Interviewer: The target is an archaeal SWIM-type domain-containing protein, possibly just one domain of it, and the binder is a nanobody.

Target sequence: MPSKIVPRLKRARRINDEEISIQKLGENRIEAIIGDYHLVIDLENRIILHDCADWSRCIPQKRFCKHLGKLFLTLPKEKSIEILRKIFSEKPYWEFRPYAGF

Starting design: QVQLQESGGGLVQAGGSLRLSCVASGRTENINLMVWFRQAPGKERKFVAAIFVGRPFYAESVKGRFTISRDNAKNTVHLQMNSLKPEDTAVYYCHSRDGRTREKYWGKGTQVTVSS

Predicted starting complex, target first:
């Protein structure tokens, strides 16, 4: 993944593989837990939900935090490329929000 | 433990305004997320607005009409709802999360009904 597309890639690589658990890997929805944090990509509604504190700074700029980086490093390569293309090609229509249980 | 209590709901005509309040009590010093959700009958709960690590965020459907604010001295979050539409009719729930322990808390909800 180019560093321009997945910011914080060095920090993402430092996250242990044991800390990430993919809870759902569906056509329209990915759910993961990284440490105690939640991460959801809702491809149907074009929403990214996450709850780490750095995410609060990422939301206004539609930037990825290290946890999103780790997710894309963990998913199958072809799936990650597919999702990233969809997000970047439609970026003005995507909404980044705090995760609050759904 | 944190307890949340919503207030300020009621019946209002379309175009009108309401101000919801959510008072947090208990051990609130590490709360870093305060969220309003709403749930119409037969529908899933939907995100409305949040204050997350001191910053406001809004669902697209309410931007420009609703304003979330926090009064830290009173441990209270407000949702000012202007230009109300019948589509805003729902039970509005307050939700919070402790930033250190990640414990989650929900209020009981307050009904908002917007008549045409």

How does this design sit on the target?

Designer: The structures and every effect on binding come from computational prediction, not measurement. Numbering runs sequentially along each chain, with no antibody scheme.

The binder's CDR2 lies against a short target helix: Phe52, Val53, Arg55 and Phe57 all meet the target's Ser56. The target's tail, around Ala100 and Phe102, rests on Leu33 and Val35 of CDR1, His95 of CDR3, and framework residues Phe37, Arg45 and Trp106. CDR3's Arg97 and Arg102 both form salt bridges with the target's Asp51.

Interviewer: With His95→Asn, is the binder predicted to hold on as well as before?

Designer: Yes, about as well. His95 lies against the target's Ala100 and hydrogen-bonds to its backbone, whereas asparagine only grazes it. New contacts, from binder Leu33 to target Pro98 and binder Phe52 to target Ile59, may compensate. The starting design remains the current lead.

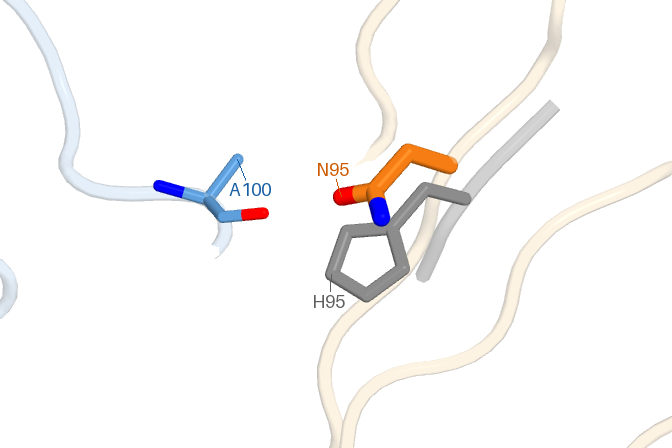
His95→Asn beside the target's Ala100, with the old side chain gray, the new one orange and target residues blue. These views use one predicted model apiece and draw its polar contacts as dashes; the text goes by what most predictions agree on, which may be fewer bonds.

Interviewer: Does Arg55→Gln in CDR2 improve the predicted affinity?

Designer: No, it drops. Arg55 hydrogen-bonds to the target's Ser56 and also lies along its Arg57. Glutamine can form hydrogen bonds but is shorter, so reach may matter. This variant's placement is too uncertain to confirm that.

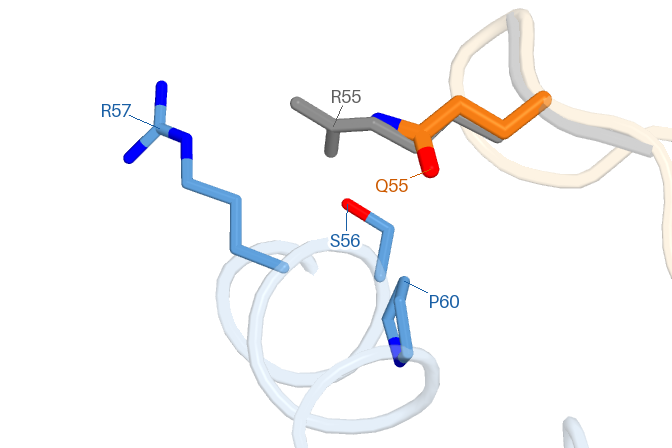
Arg55→Gln with the target's Ser56, Arg57 and Pro60.

Interviewer: True or false: Arg55→Asp would cost the binder some predicted binding.

Designer: True, a great deal, and no reliable binding position emerges. An acid might seem a natural partner for the target's Arg57, but aspartate is shorter still and perhaps cannot replace arginine's contacts.

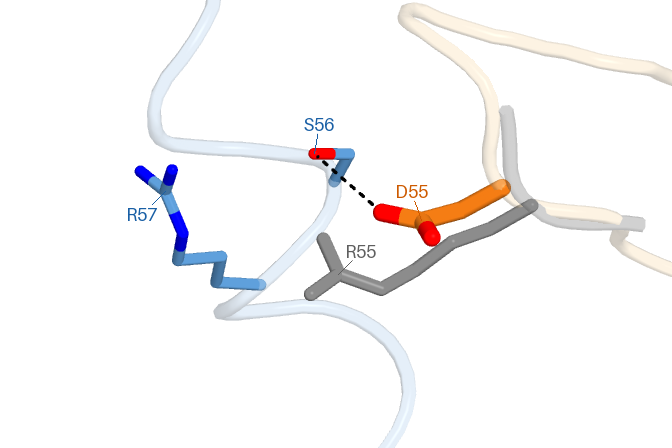
Arg55→Asp with the target's Ser56 and Arg57.

Interviewer: Is predicted binding worse or better with Phe57→His?

Designer: Neither, so the current lead stays. Phe57 covers the target's Ser56, Ile59, Pro60 and Pro98. Histidine keeps only Ile59 and Pro98, suggesting that a smaller, more polar ring is enough here.

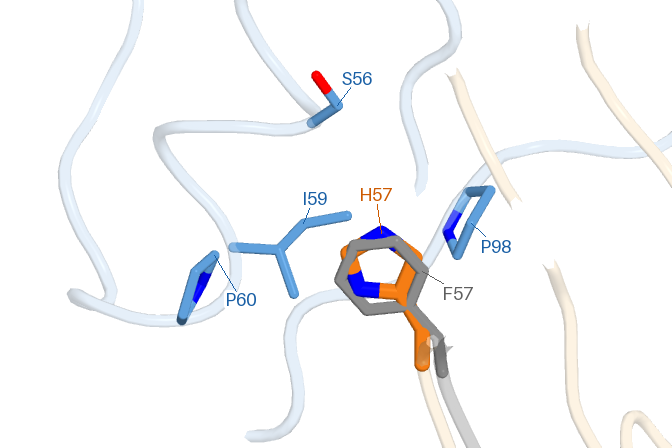
Phe57→His with the target's Ser56, Ile59, Pro60 and Pro98.

Interviewer: Does the Phe52→Lys variant keep its modelled grip?

Designer: No, it holds on far less well. This CDR2 ring nestles among the target's Asp51, Trp55, Ser56 and Pro98. The variant cannot be placed reliably, but a flexible, charged chain is probably a poor substitute for a flat, nonpolar face, even with Asp51 nearby.

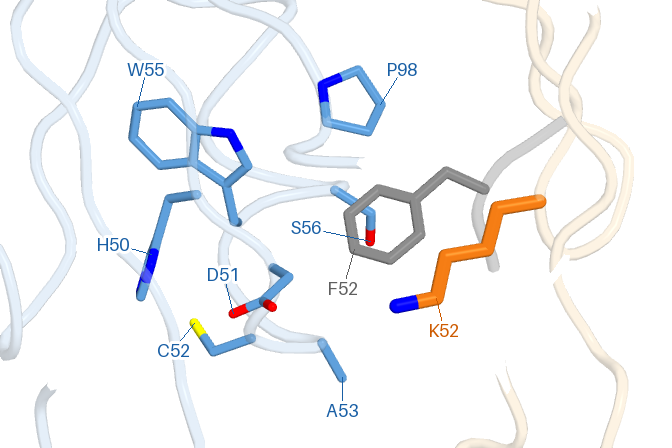
Phe52→Lys, laid onto the earlier design's pose, with target residues including Asp51, Trp55, Ser56 and Pro98.

Interviewer: Would Phe52→Trp raise the expected affinity?

Designer: No, it falls sharply, and the docking is again uncertain. Tryptophan is aromatic too, but its double ring may be too large for the space beside the target's Trp55 and Pro98.

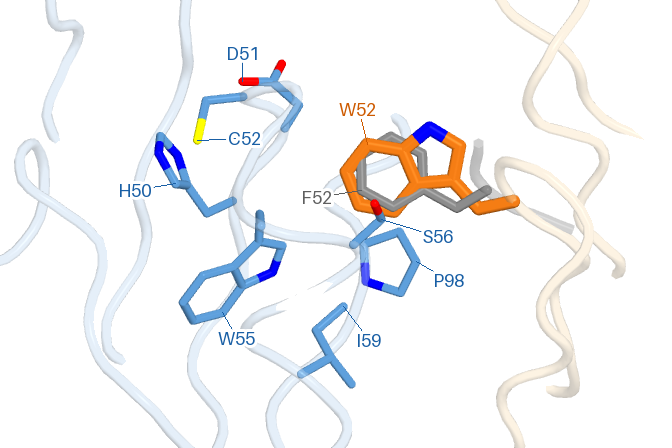
Phe52→Trp with target residues including Asp51, Trp55, Ile59 and Pro98.

Interviewer: True or false: Lys104→Asn in CDR3 loses binding in the prediction.

Designer: False; predicted binding is retained, and the current lead is unchanged. Lysine only brushes the target's Tyr99 and Gly101, and asparagine brushes Ala100. One marginal contact replaces another, so the charge seems dispensable.

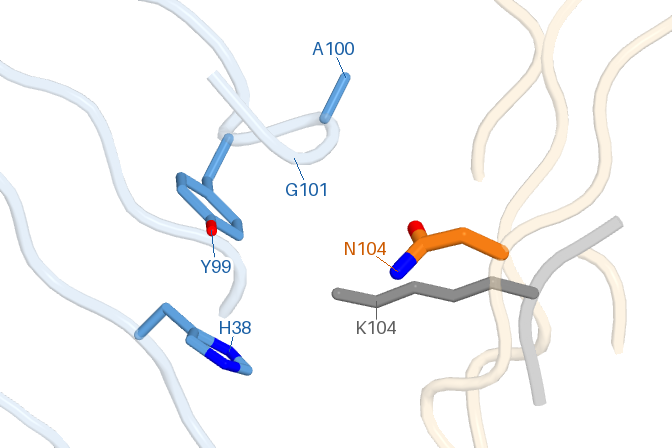
Lys104→Asn with the target's His38, Tyr99, Ala100 and Gly101.

Interviewer: Is modelled binding better or worse with Phe52→Leu?

Designer: Much worse, with no dependable arrangement on the target. Leucine is nonpolar, but its branched shape presumably cannot reproduce the ring's fit against the target's Trp55 and Pro98.

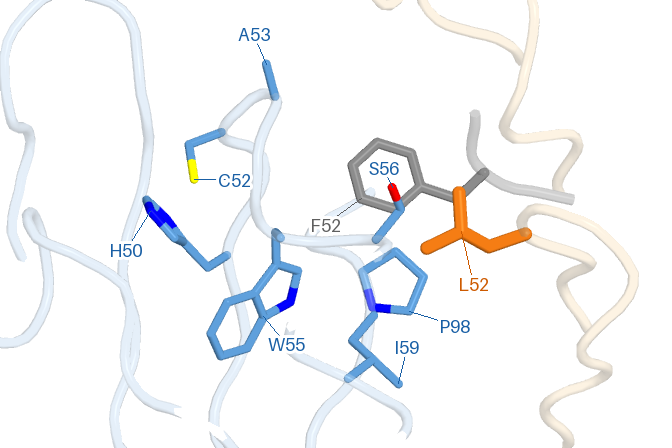
Phe52→Leu with target residues including Trp55, Ser56, Ile59 and Pro98.

Interviewer: With Phe52→Thr, is the binder expected to hold on as before?

Designer: No, far less well. Its position is unresolved, but small, polar threonine would probably leave much of the ring's space empty.

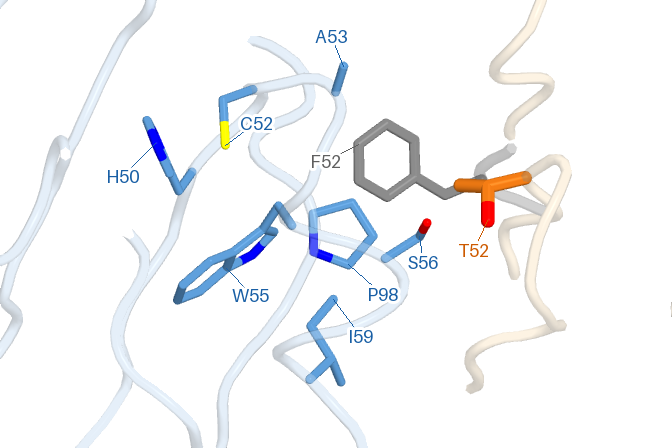
Phe52→Thr with target residues including Ala53, Trp55, Ser56 and Pro98.

Interviewer: Does Val35→Tyr improve the computed affinity?

Designer: No, it drops steeply. This small CDR1 residue touches the target's Ala100. Tyrosine could crowd out the target's tail, though the variant yields no trustworthy complex to check that against.

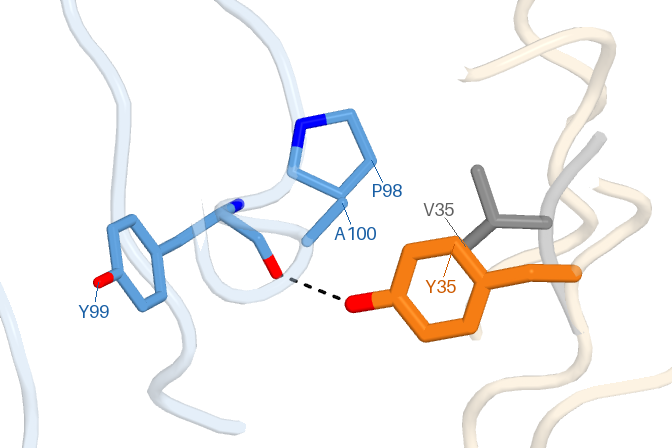
Val35→Tyr with the target's Pro98, Tyr99 and Ala100.

Interviewer: True or false: Tyr58→Phe would cost some predicted binding.

Designer: False; it stays about level, as does the current lead. Either ring at this CDR2 position only skims the target's Glu95, so the hydroxyl apparently adds little.

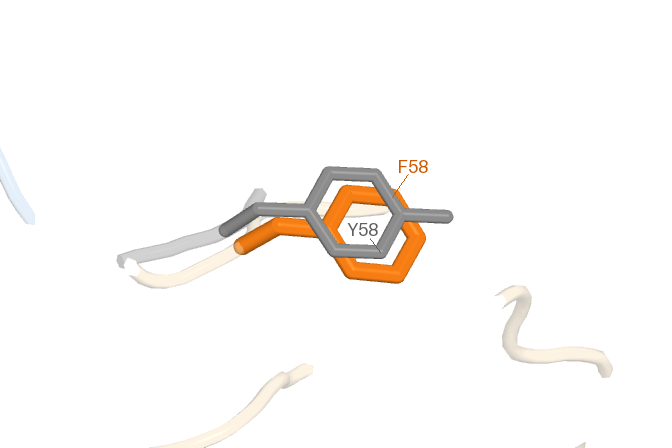
Tyr58→Phe, with no target residue close enough to be drawn.

Interviewer: Is expected binding worse or better with Arg55→Leu?

Designer: Worse, and the placement is uncertain. Leucine offers nonpolar bulk but cannot hydrogen-bond to the target's Ser56. With glutamine and aspartate also falling short, arginine's combination of length and a hydrogen-bonding tip may be what suits this spot.

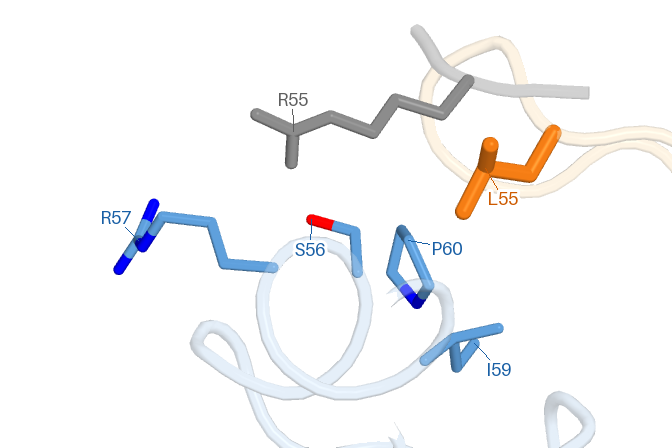
Arg55→Leu with the target's Ser56, Arg57, Ile59 and Pro60.

Interviewer: Does the Tyr58→Ile variant keep its predicted hold?

Designer: Yes, about equally, so it does not displace the current lead. Isoleucine makes the same glancing contact with the target's Glu95. Even the ring seems optional at this edge of the interface.

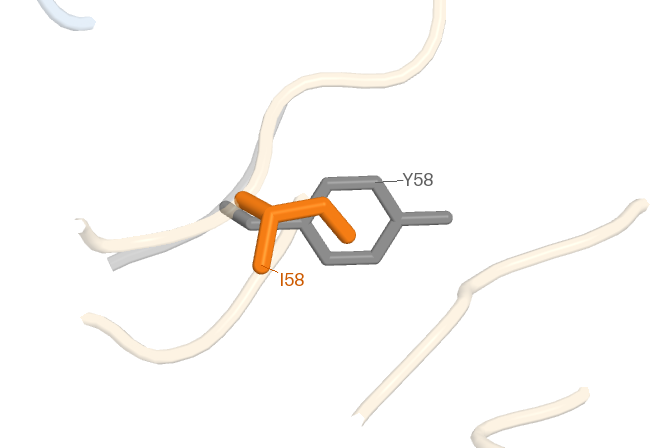
Tyr58→Ile, with no target residue near enough to show.

Interviewer: Does Val53→Phe in CDR2 improve the modelled affinity?

Designer: Yes, it improves, and this becomes the current lead. Phenylalanine meets the same target residues as valine, Ala53 and Ser56, and their small side chains plausibly leave room for a broader surface. The binder's Phe52 also gains the target's Ile59. Meanwhile, binder Val35 loses target Ala100, and binder Arg102 loses target Tyr37.

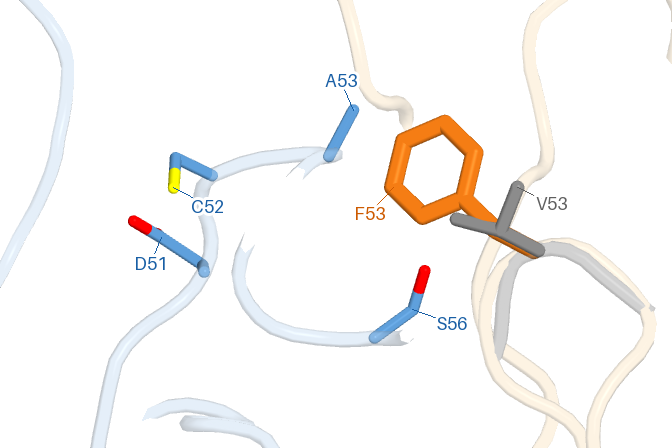
Val53→Phe with the target's Asp51, Cys52, Ala53 and Ser56.

Interviewer: True or false: adding Lys104→Tyr would cost predicted binding.

Designer: False; it is predicted to gain, and the current lead now carries both Phe53 and Tyr104. Lysine hardly reaches the target's Gly101, while tyrosine rests against both Ala100 and Gly101. A flat ring can lie close to such exposed backbone, which may explain why it helps where asparagine does not.

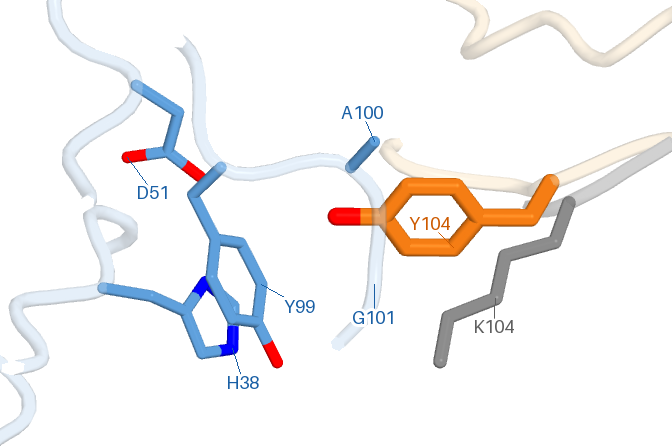
Lys104→Tyr with target residues including Tyr99, Ala100 and Gly101.

Interviewer: Is computed binding worse or better with Leu33→Arg?

Designer: Far worse. In CDR1, leucine's nonpolar contact with the target's Ala100 gives way to a salt bridge with its Asp51 and a hydrogen bond to its Tyr99 backbone. Those look attractive, but Asp51 already pairs with binder arginines in the starting design. Another may crowd positive charge while sacrificing a useful nonpolar fit.

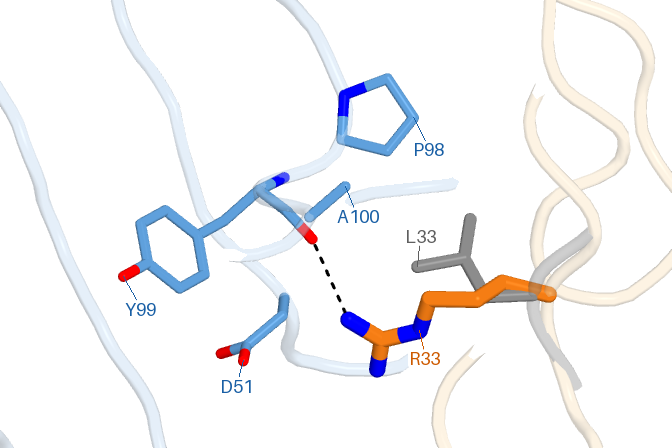
Leu33→Arg with the target's Asp51, Pro98, Tyr99 and Ala100.

Interviewer: With Phe52→Met, does the predicted hold stay as good?

Designer: No, it is far weaker. Methionine keeps the target's Asp51, Trp55, Ser56 and Pro98 and loses only Ile59, which hardly explains so large a drop. Taken with the other replacements, it suggests that the phenyl ring's exact size and rigid shape matter.

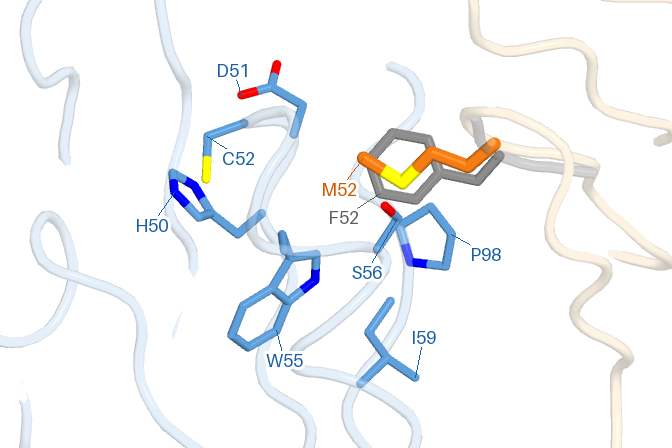
Phe52→Met with target residues including Asp51, Trp55, Ser56, Ile59 and Pro98.

Interviewer: Would Arg97→Tyr in CDR3 improve the predicted affinity?

Designer: No, it drops. Tyrosine hydrogen-bonds to the target's His38 and touches its Tyr99, Ala100 and Gly101, but the salt bridge to its Asp51 is gone. The binder's Arg45 also loses the target's Phe102. The charge pair seems worth more than the added surface.

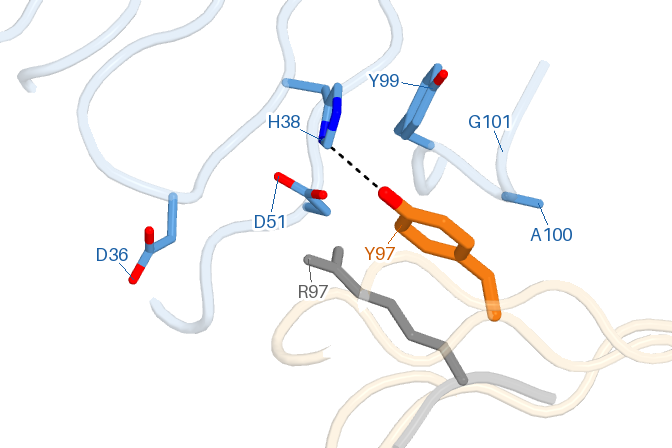
Arg97→Tyr with target residues including His38, Asp51, Tyr99 and Ala100.

Interviewer: True or false: Asn32→Asp in CDR1 would lose some modelled binding.

Designer: False; modelled binding improves, and this becomes the current lead. Neither residue makes a lasting target contact, so the cause is unclear and probably indirect. Elsewhere, binder Tyr104 gains a hydrogen bond to the target's Gly101 backbone, binder Glu60 meets target Glu95, and binder Arg45 loses target Phe102.

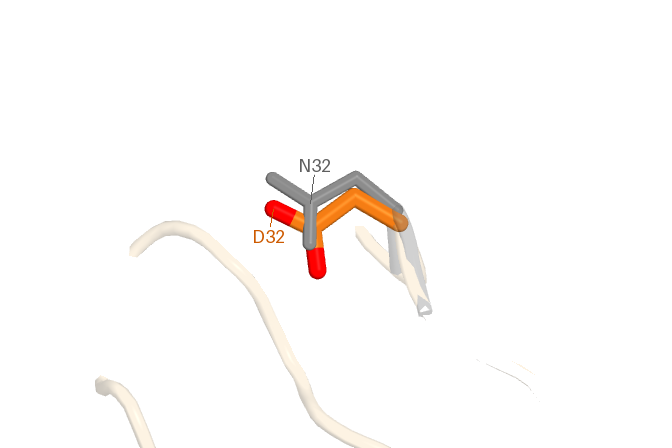
Asn32→Asp, with no target residue within drawing range.

Interviewer: Which design comes out best overall?

Designer: The one carrying Asn32→Asp/Val53→Phe/Lys104→Tyr. It is predicted to bind far better than the start, with a confidently modelled interface.

Final design: QVQLQESGGGLVQAGGSLRLSCVASGRTENIDLMVWFRQAPGKERKFVAAIFFGRPFYAESVKGRFTISRDNAKNTVHLQMNSLKPEDTAVYYCHSRDGRTREYYWGKGTQVTVSS

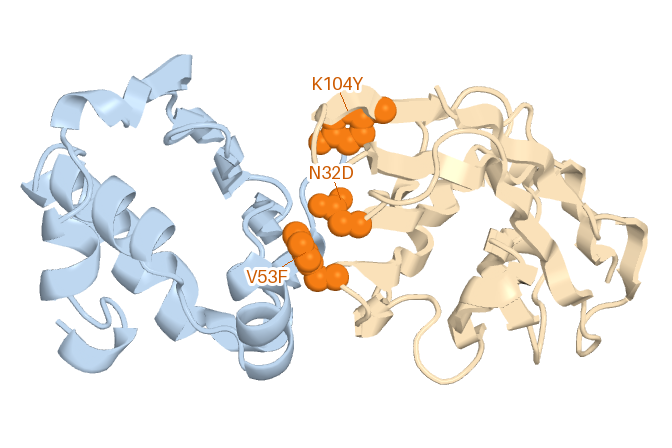
The whole final complex, target pale blue and binder pale orange, with side chains that differ from the start as orange spheres.

Interviewer: What does this target want from a binder?

Designer: Against the target's helix, the predictions favor phenylalanine at binder position 52, where every replacement tried does far worse, and another at 53. They favor arginine at 55, although in the final model it lacks its hydrogen bond to the target's Ser56 and sits near the like charge of the target's Arg57.

Along the target's tail, they favor nonpolar leucine at binder position 33, small valine at 35 and tyrosine at 104. The binder's Phe37 and Trp106 cradle the target's Phe102, and its Arg97 and Arg102 pair with the target's Asp51, though of these four only Arg97 is tested. Aspartate is preferred at 32 without direct contact, while 57, 58 and 95 tolerate the substitutions tried.

The predictions argue against tyrosine's bulk at 35, arginine at 33, shorter side chains at 55, and trading the salt bridge at 97 for a wider spread of contacts.